# Editing a minibinder against the regulatory protein ArsR

The target is the regulatory protein ArsR from Pseudomonadota: MAKFLTDLDRTFSALADPTRRAIVSRLCDGPKSVSELAEPFEIALPSLLKHVRVLEQSGLVRSEKIGRVRTCSIEPRALQATEAWLQQHISGWQKRLDRMEAHIERMMRKK

The starting binder is: DEEFEKIKKVIIIIAKIIEIQKLMDKIEEMLADDDFDDEEEKEIYRLLKKAKKIIEDVKKIIKQ

In silico complex, binder last:
């Protein structure tokens, strides 16, 4: 239980940033060099490397230096546990929203 | 490949859940003061409708 929640926290933290989500999506089309990843975002290379490091530490991305080129790729099956958790817990999010709606309706009836 | 399509799907779902959480946090912030004018009431309902639509979108993605 605690390990499962810690892994999910790392995944959500890593993917909370829209730039990191875009990086992972591009890597789904195949491995890319750090230079290739940096170009469309128009950010400095050190900033891109910081994003890659966060993705590596979360287990989503792997990088490898071959000669002068650093190449990034998706870890296979990186989000398998996260996918399973999301499928099991969508009803929990729906219930939270339903409770908030009922609370709002109750408050609005008073005024 | 099938695994990469699953990864793309999960990324989309996570982005939408983050947006739902932001919307719910904003509504809770507005509800913390129970003295609402008509403008605030309209905004609360707008945010709620948006959150409800996003969760319906997530349900569709999971069924794919």
């Amino acid at each position: 239980m605690a390990k499962f929640l810690t892994d999910l926290d790392r995944t959500f933290s890593a993917l909370a940033d829209p730039t990191r989500r875009a990086i992972v999506s591009r890597l789904c089309d195949g491995p890319k060099s750090v230079s290739e990843l940096a170009e469309p975002f128009e950010i400095a290379l050190p900033s891109l490397l910081k994003h890659v490091r966060v993705l590596e530490q979360s287990g989503l991305v792997r990088s490898e230096k071959i000669g002068r080129v650093r190449t990034c790729s998706i870890e296979p099956r990186a989000l398998q546990a996260t996918e399973a958790w999301l499928q099991q817990h969508i009803s929990g999010w729906q219930k939270r929203l339903d409770r908030m709606e009922a609370h709002i309706e109750r408050m609005m009836r008073k005024k | 490949d099938e695994e990469f399509e699953k990864i793309k799907k999960v990324i989309i779902i996570i982005a939408k859940i983050i947006e739902i959480q932001k919307l719910m946090d904003k509504i809770e912030e507005m509800l913390a003061d129970d003295d609402f004018d008509d403008e605030e009431e309209k905004e609360i309902y707008r945010l709620l409708k948006k959150a409800k639509k996003i969760i319906e979108d997530v349900k569709k993605i999971i069924k794919q």

All structures and outcomes here are computed predictions, not laboratory measurements.

Variant 1. The starting binder is the first template, the best design so far, and it receives I18→Y/A51→Y/E56→Y. Binder I18 rests against target A16, A51 meets target L97, and E56 grazes target Q94. The change is predicted to decrease affinity sharply, so the template stays. No reliable pose emerges, so new contacts cannot be read. Tyrosine may be too bulky where the smaller residues fit.

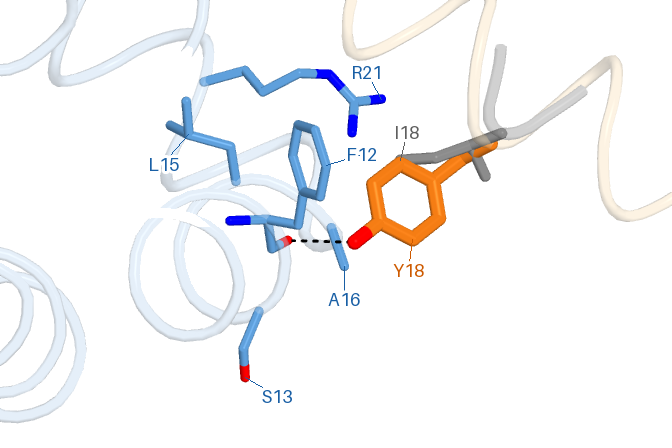
I18→Y near target F12, L15, A16 and R21, with the old side chain gray, the new one orange and target residues blue. Here and below, any dashes link polar atoms that lie close in one sampled model; only those that persist from model to model count as bonds in the text.

Variant 2. The edits are F4→M/I20→F/I27→V, all in the binder's first helix. F4 touches target C28 and I74, I20 touches target W93, and I27 touches target M100 and I104. The predicted binding verdict is favorable, and this becomes the template. M4 keeps the same partners, F20 reaches target L97 as well as W93, and V27 retains only M100. Binder D25 and E28 gain salt bridges to target R96. Broader hydrophobic coverage and charge pairing may both help, though no edit is isolated.

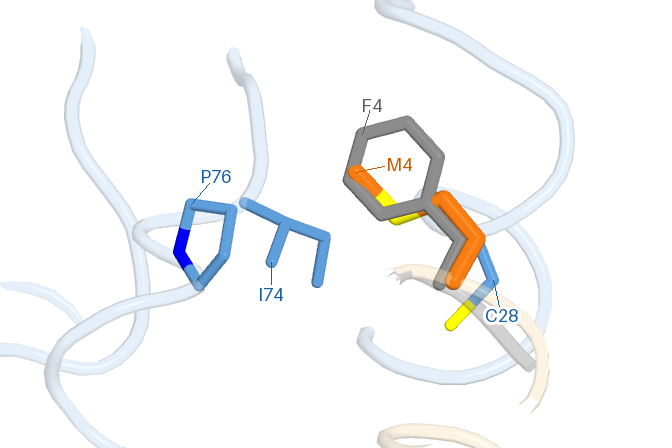
F4→M beside target C28, I74 and P76.

Variant 3. In A15→P/I17→P/I44→L, the outgoing residues contact target R21, W93 and I104, respectively. The modelled complex is about as tight as with the template, which is kept. Those contacts survive and P17 adds target W85, while binder F20 loses target L97. Proline usually disrupts helices, and the contacts do not explain why it is tolerated here.

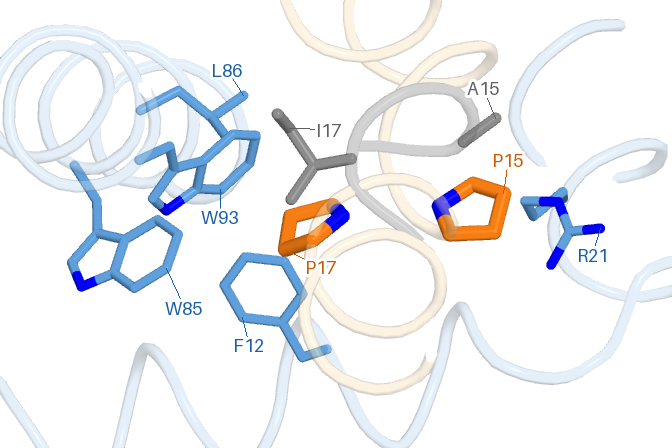
I17→P and A15→P with target F12, R21, W85, L86 and W93.

Variant 4. Next comes A15→V/M24→W/I62→V. Binder A15 faces target R21, M24 lies among target R96, L97 and M100, and I62 meets target Q87 and I90. In the prediction, this looks like a large step backward and is set aside. V15 and W24 keep their partners and V62 holds only I90, while binder D25 loses its salt bridge to R96. A rigid indole may fit poorly where flexible methionine could adapt.

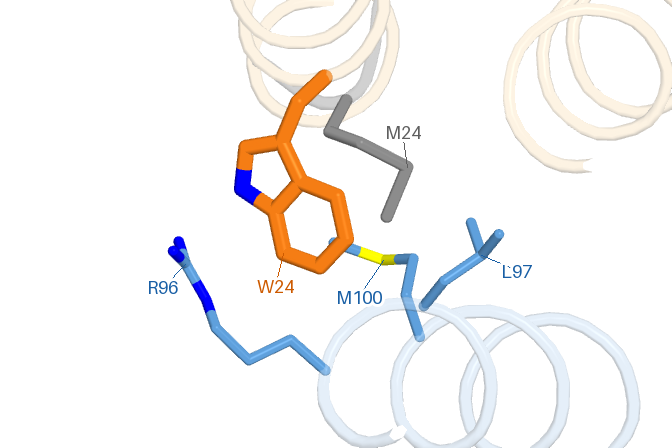
M24→W among target R96, L97 and M100.

Variant 5. The template receives E28→D/L31→F/D34→E. Binder E28 pairs with target R96 and touches M100, L31 meets target I104 and M107, and loop residue D34 brushes M107. Predicted affinity is essentially unaltered, and the template stands. D28 keeps the salt bridge but leaves M100, F31 settles against target M100, H103 and I104, and E34 has no steady partner. The ring's new contacts may offset losses, which include the bridge from binder D25.

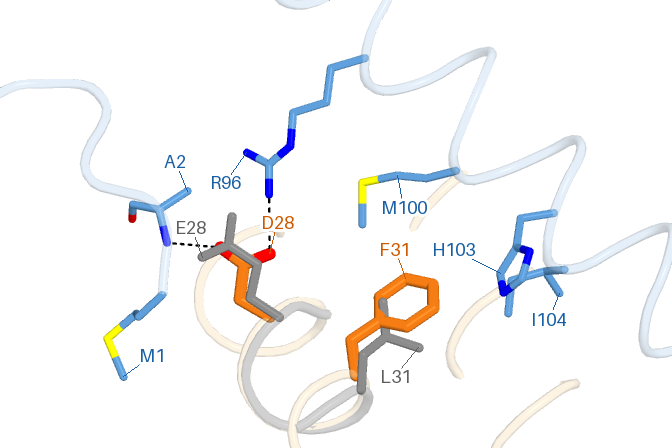
L31→F and E28→D near target R96, M100, H103 and I104, with the old binder laid onto the new pose.

Variant 6. The edits are I7→A/I11→L/F36→L. Binder I7 touches target C28, I74, P76 and L79, I11 touches target R21 and V24, and F36, in the loop, covers target M107 and M108. The computed verdict is neutral, so nothing is carried forward. A7 retains only L79 and L36 makes glancing contact, while L11 lies against target L15, V24 and S25. Either the trimmed contacts matter little or leucine 11 compensates.

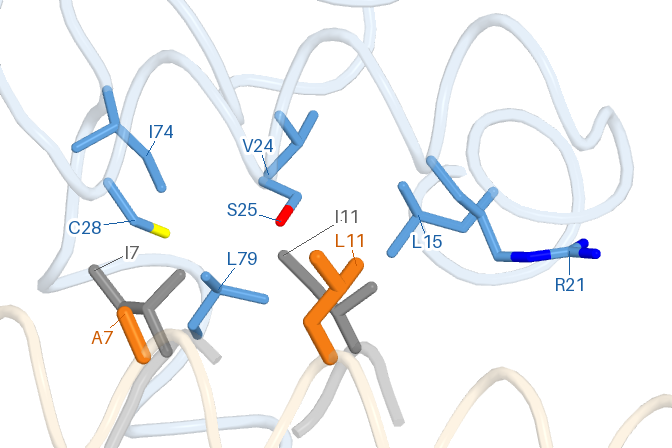
I11→L and I7→A with target L15, R21, V24, S25, C28, I74 and L79.

Variant 7. In I13→Y/L31→I/K52→D, binder I13 starts against target L86, and L31 against target I104 and M107. K52, in the second helix, touches target L97 and forms a salt bridge with E101. The complex is predicted to be looser, and the template remains. Y13 and I31 keep their partners, but D52 loses the bridge. Placing an acid near the acidic E101 is a plausible cause.

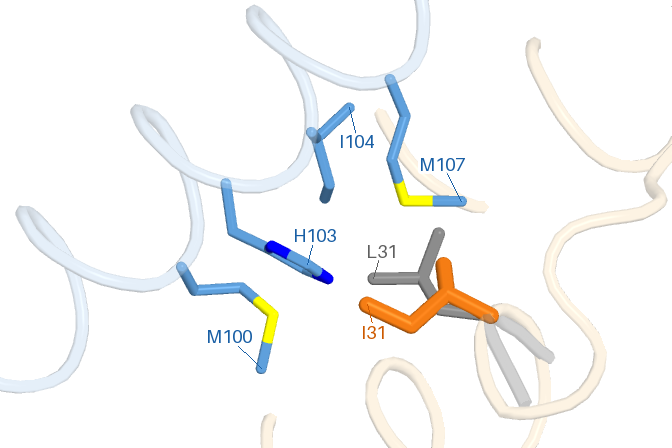
L31→I beside target M100, H103, I104 and M107.

Variant 8. This variant carries F36→Q/E41→V/I55→V. Binder F36 covers target M107 and M108, E41 touches M108 and pairs with target K111, and I55 skims target I90, W93, Q94 and L97. The prediction shows a major setback, and the edits are dropped. Q36 keeps M107 and makes a backbone hydrogen bond to K111, while V55 sits more firmly on W93, Q94 and L97. V41 cannot form the salt bridge, which may contribute, as may valine's weak preference for helices.

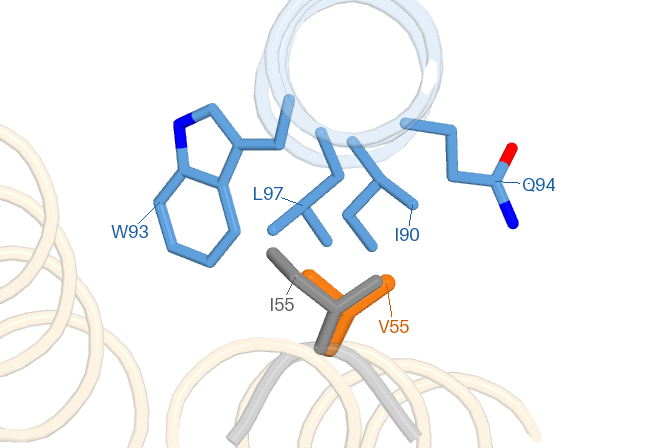
V55, from the edit I55→V, with target I90, W93, Q94 and L97.

Variant 9. The edits are E3→Q/V10→Y/F20→V. Binder E3 touches target P76, V10 meets target L79, T82 and E83, and F20 spans target W93 and L97. Predicted affinity falls steeply, so the template is kept. Q3 makes only faint contact, Y10 shifts to target T11, L15 and L86, and V20 has no steady partner. Binder D25 also loses target R96. Valine is probably too short to replace the ring at 20, though the bulk at 10 could also hurt.

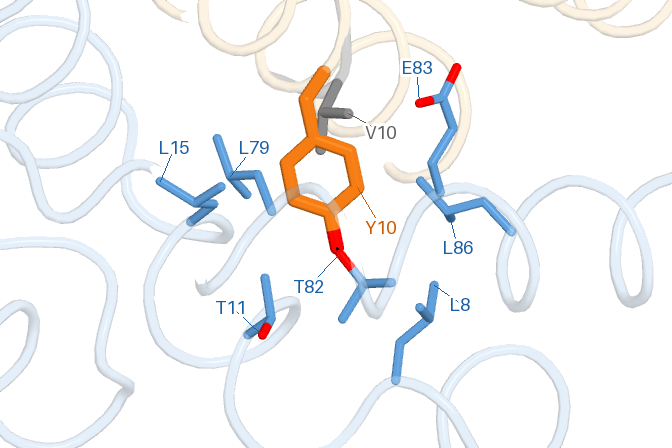
V10→Y amid target T11, L15, L79, T82, E83 and L86.

Variant 10. The template receives F36→Q/Y45→E/I62→T. Binder F36 touches target M107 and M108, Y45 touches target I104 and M108, and I62 touches target Q87 and I90. The predicted verdict is neutral, and the template stays. Q36 makes a backbone hydrogen bond to target K111, E45 only brushes M108, and T62 keeps I90. These positions appear to accept polar residues, which suggests that F36→Q alone does not explain variant 8.

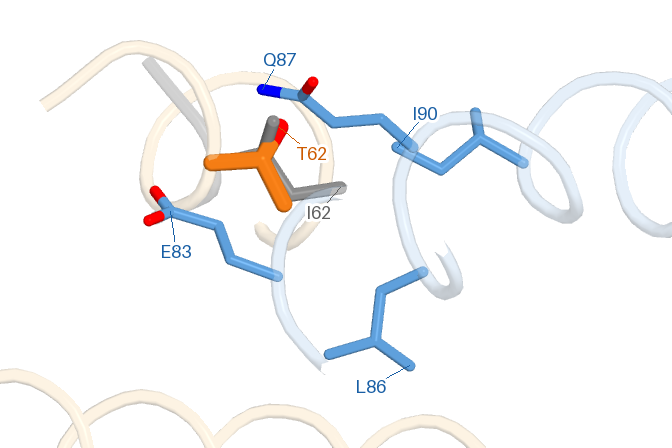
I62→T near target E83, L86, Q87 and I90.

Variant 11. In E3→Y/K8→L/V58→Y, binder E3 begins on target P76, K8 touches target C28 and pairs with D29, and V58 meets target I90. The modelled complex is far looser, and the variant is discarded. Y3 hydrogen-bonds to the target backbone at R77, and Y58 does so at L86 and Q87. L8 touches target S25 and C28 but forfeits the salt bridge. The new bonds may not repay that loss or the cost of accommodating larger rings.

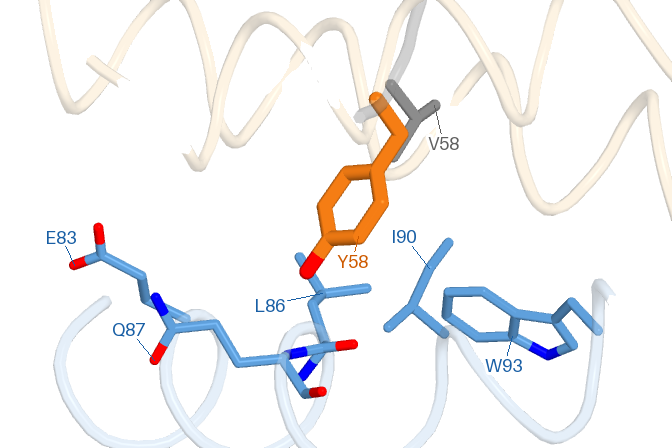
V58→Y beside target L86, Q87, I90 and W93.

Variant 12. Next is E3→R/I14→L/I17→T. Binder E3 touches target P76, I14 nestles against target F12 and L15, and I17 meets target W93. This looks like a large loss of predicted binding, and the template holds. R3 barely reaches P76, L14 keeps its partners, and T17 touches target L86 and W93. The contacts leave the drop unexplained, though a hydroxyl in a hydrophobic patch or the charge reversal at 3 could be costly.

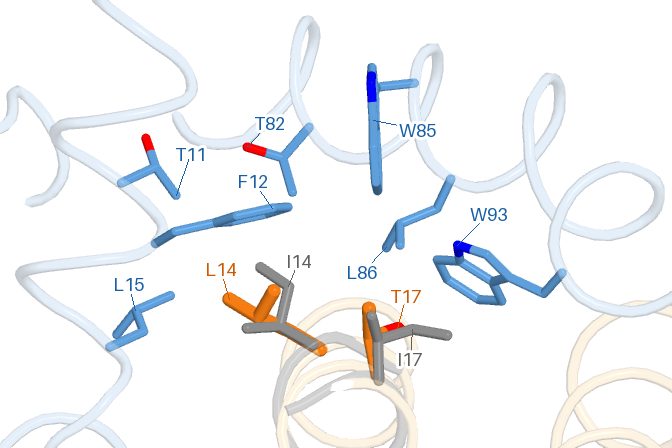
I14→L and I17→T with target F12, L15, W85, L86 and W93.

Variant 13. The edits are I13→P/Q21→I/F36→L. Binder I13 touches target L86, Q21 hydrogen-bonds to target R96, and F36 covers target M107 and M108. The change decreases predicted affinity and is not kept. P13 still meets L86, but I21 cannot make the hydrogen bond and L36 only skims its partners. Since F36→L appears in neutral variant 6, the lost bond or a proline-strained helix seems the likelier cause.

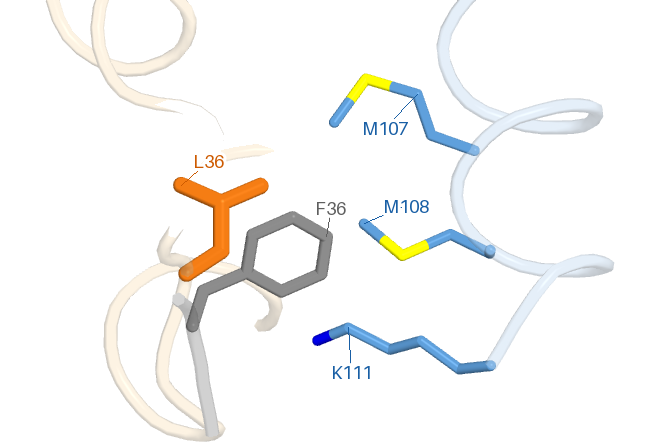
F36→L near target M107, M108 and K111.

Variant 14. This variant carries I7→V/I14→M/I18→V. Binder I7 touches target C28, I74, P76 and L79, I14 touches target F12 and L15, and I18 touches target A16. The computed verdict is neutral, leaving the template in place. Of those contacts, only P76 is lost. These swaps probably preserve enough hydrophobic surface to do the same job.

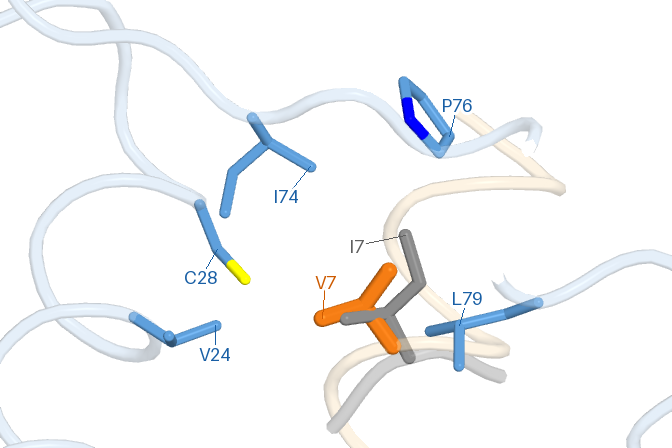
I7→V with target V24, C28, I74, P76 and L79.

Variant 15. The template receives I11→L/I17→V/L48→Y. Binder I11 meets target R21 and V24, I17 meets target W93, and L48 meets target I104. The complex is predicted to be tighter, and this becomes the template. L11 adds target L15 and S25, V17 keeps W93, and Y48 stretches across target L97, E101 and I104. Wider coverage at 11 and 48 may explain the gain. I11→L also appears in neutral variant 6, so it cannot be credited alone.

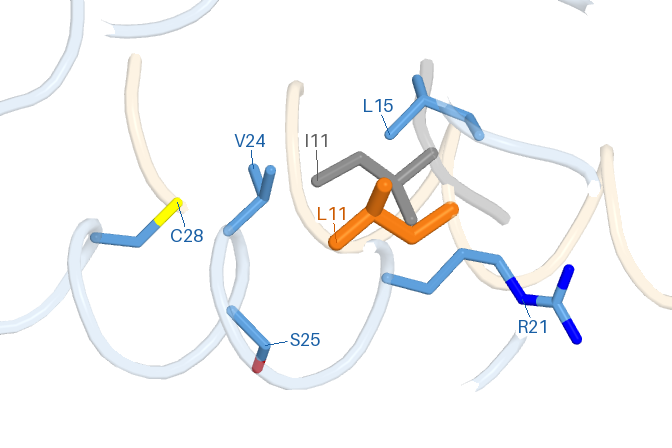
I11→L among target L15, R21, V24, S25 and C28.

Variant 16. In I13→L/I55→A/K59→L, binder I13 starts against target L86, I55 lies against target L97, and K59 hydrogen-bonds to target Q94. The prediction shows a step backward, so the template stays. L13 and L59 make only light contact, and A55 touches target W93 instead of L97. Thinner packing and the missing hydrogen bond are plausible reasons.

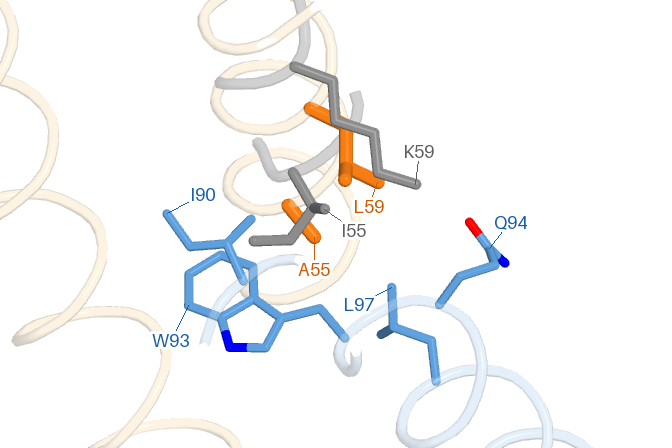
I55→A and K59→L with target I90, W93, Q94 and L97.

Variant 17. The edits are K6→R/D37→S/I55→L. Binder K6 touches target L79, loop residue D37 has no steady partner, and I55 touches target L97. Predicted affinity is about the same, and the template is retained. R6 forms a salt bridge with target E83, S37 stays clear of the target, and L55 moves to target W93 and Q94. The variant seems to exchange contacts without a net gain.

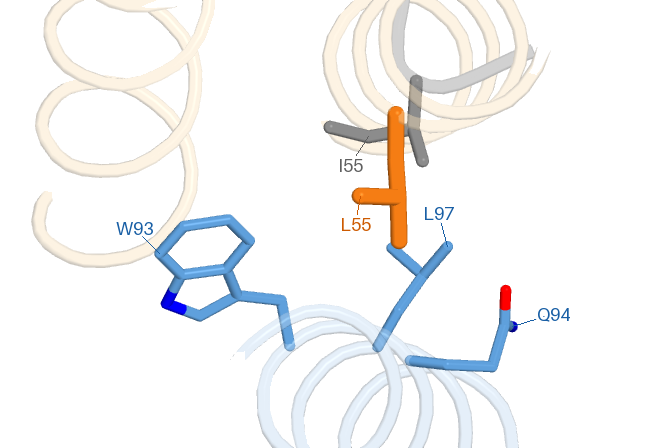
I55→L beside target W93, Q94 and L97.

The best design is variant 15, which carries F4→M/I11→L/I17→V/I20→F/I27→V/L48→Y and is predicted to bind better than the starting binder, with a confidently modelled interface: DEEMEKIKKVLIIIAKVIEFQKLMDKVEEMLADDDFDDEEEKEIYRLYKKAKKIIEDVKKIIKQ

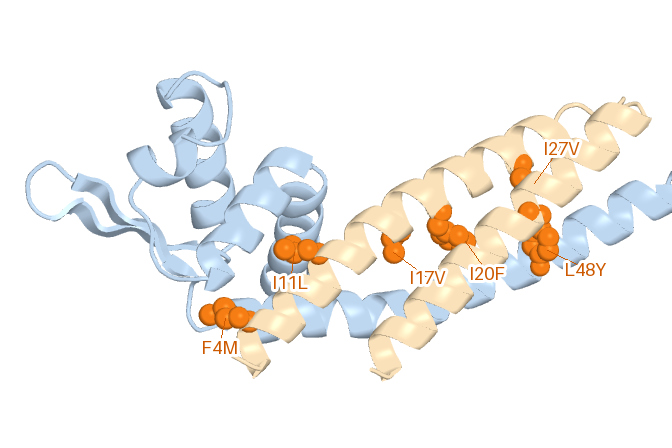
The whole final complex, with the target pale blue, the binder pale orange and side chains that differ from the start as orange spheres.

Because every variant combines edits, the lessons for single positions are inferences. The predictions favor a long hydrophobic face on this binder. Positions 4, 7, 11, 14 and 18 suit aliphatic side chains or methionine against the target's F12, L15, A16, V24, C28, I74 and L79, and I13 meets target L86. Along the target's last helix, the favored set is V17 and F20 at W93, flexible M24 at L97 and M100, and Y48 across L97, E101 and I104.

The predictions also favor keeping polar partners beside that face: binder K8 for target D29, D25 and E28 for R96, E41 for K111, and K59 for Q94. Binder positions 36, 45 and 62 are more forgiving. The edits to avoid, judging by the variants that contain them, are large rings at 10, 18, 24, 51 or 58, a small residue at 20 or 55, an acid at 52, and hydrophobic replacements that remove a salt bridge or hydrogen bond.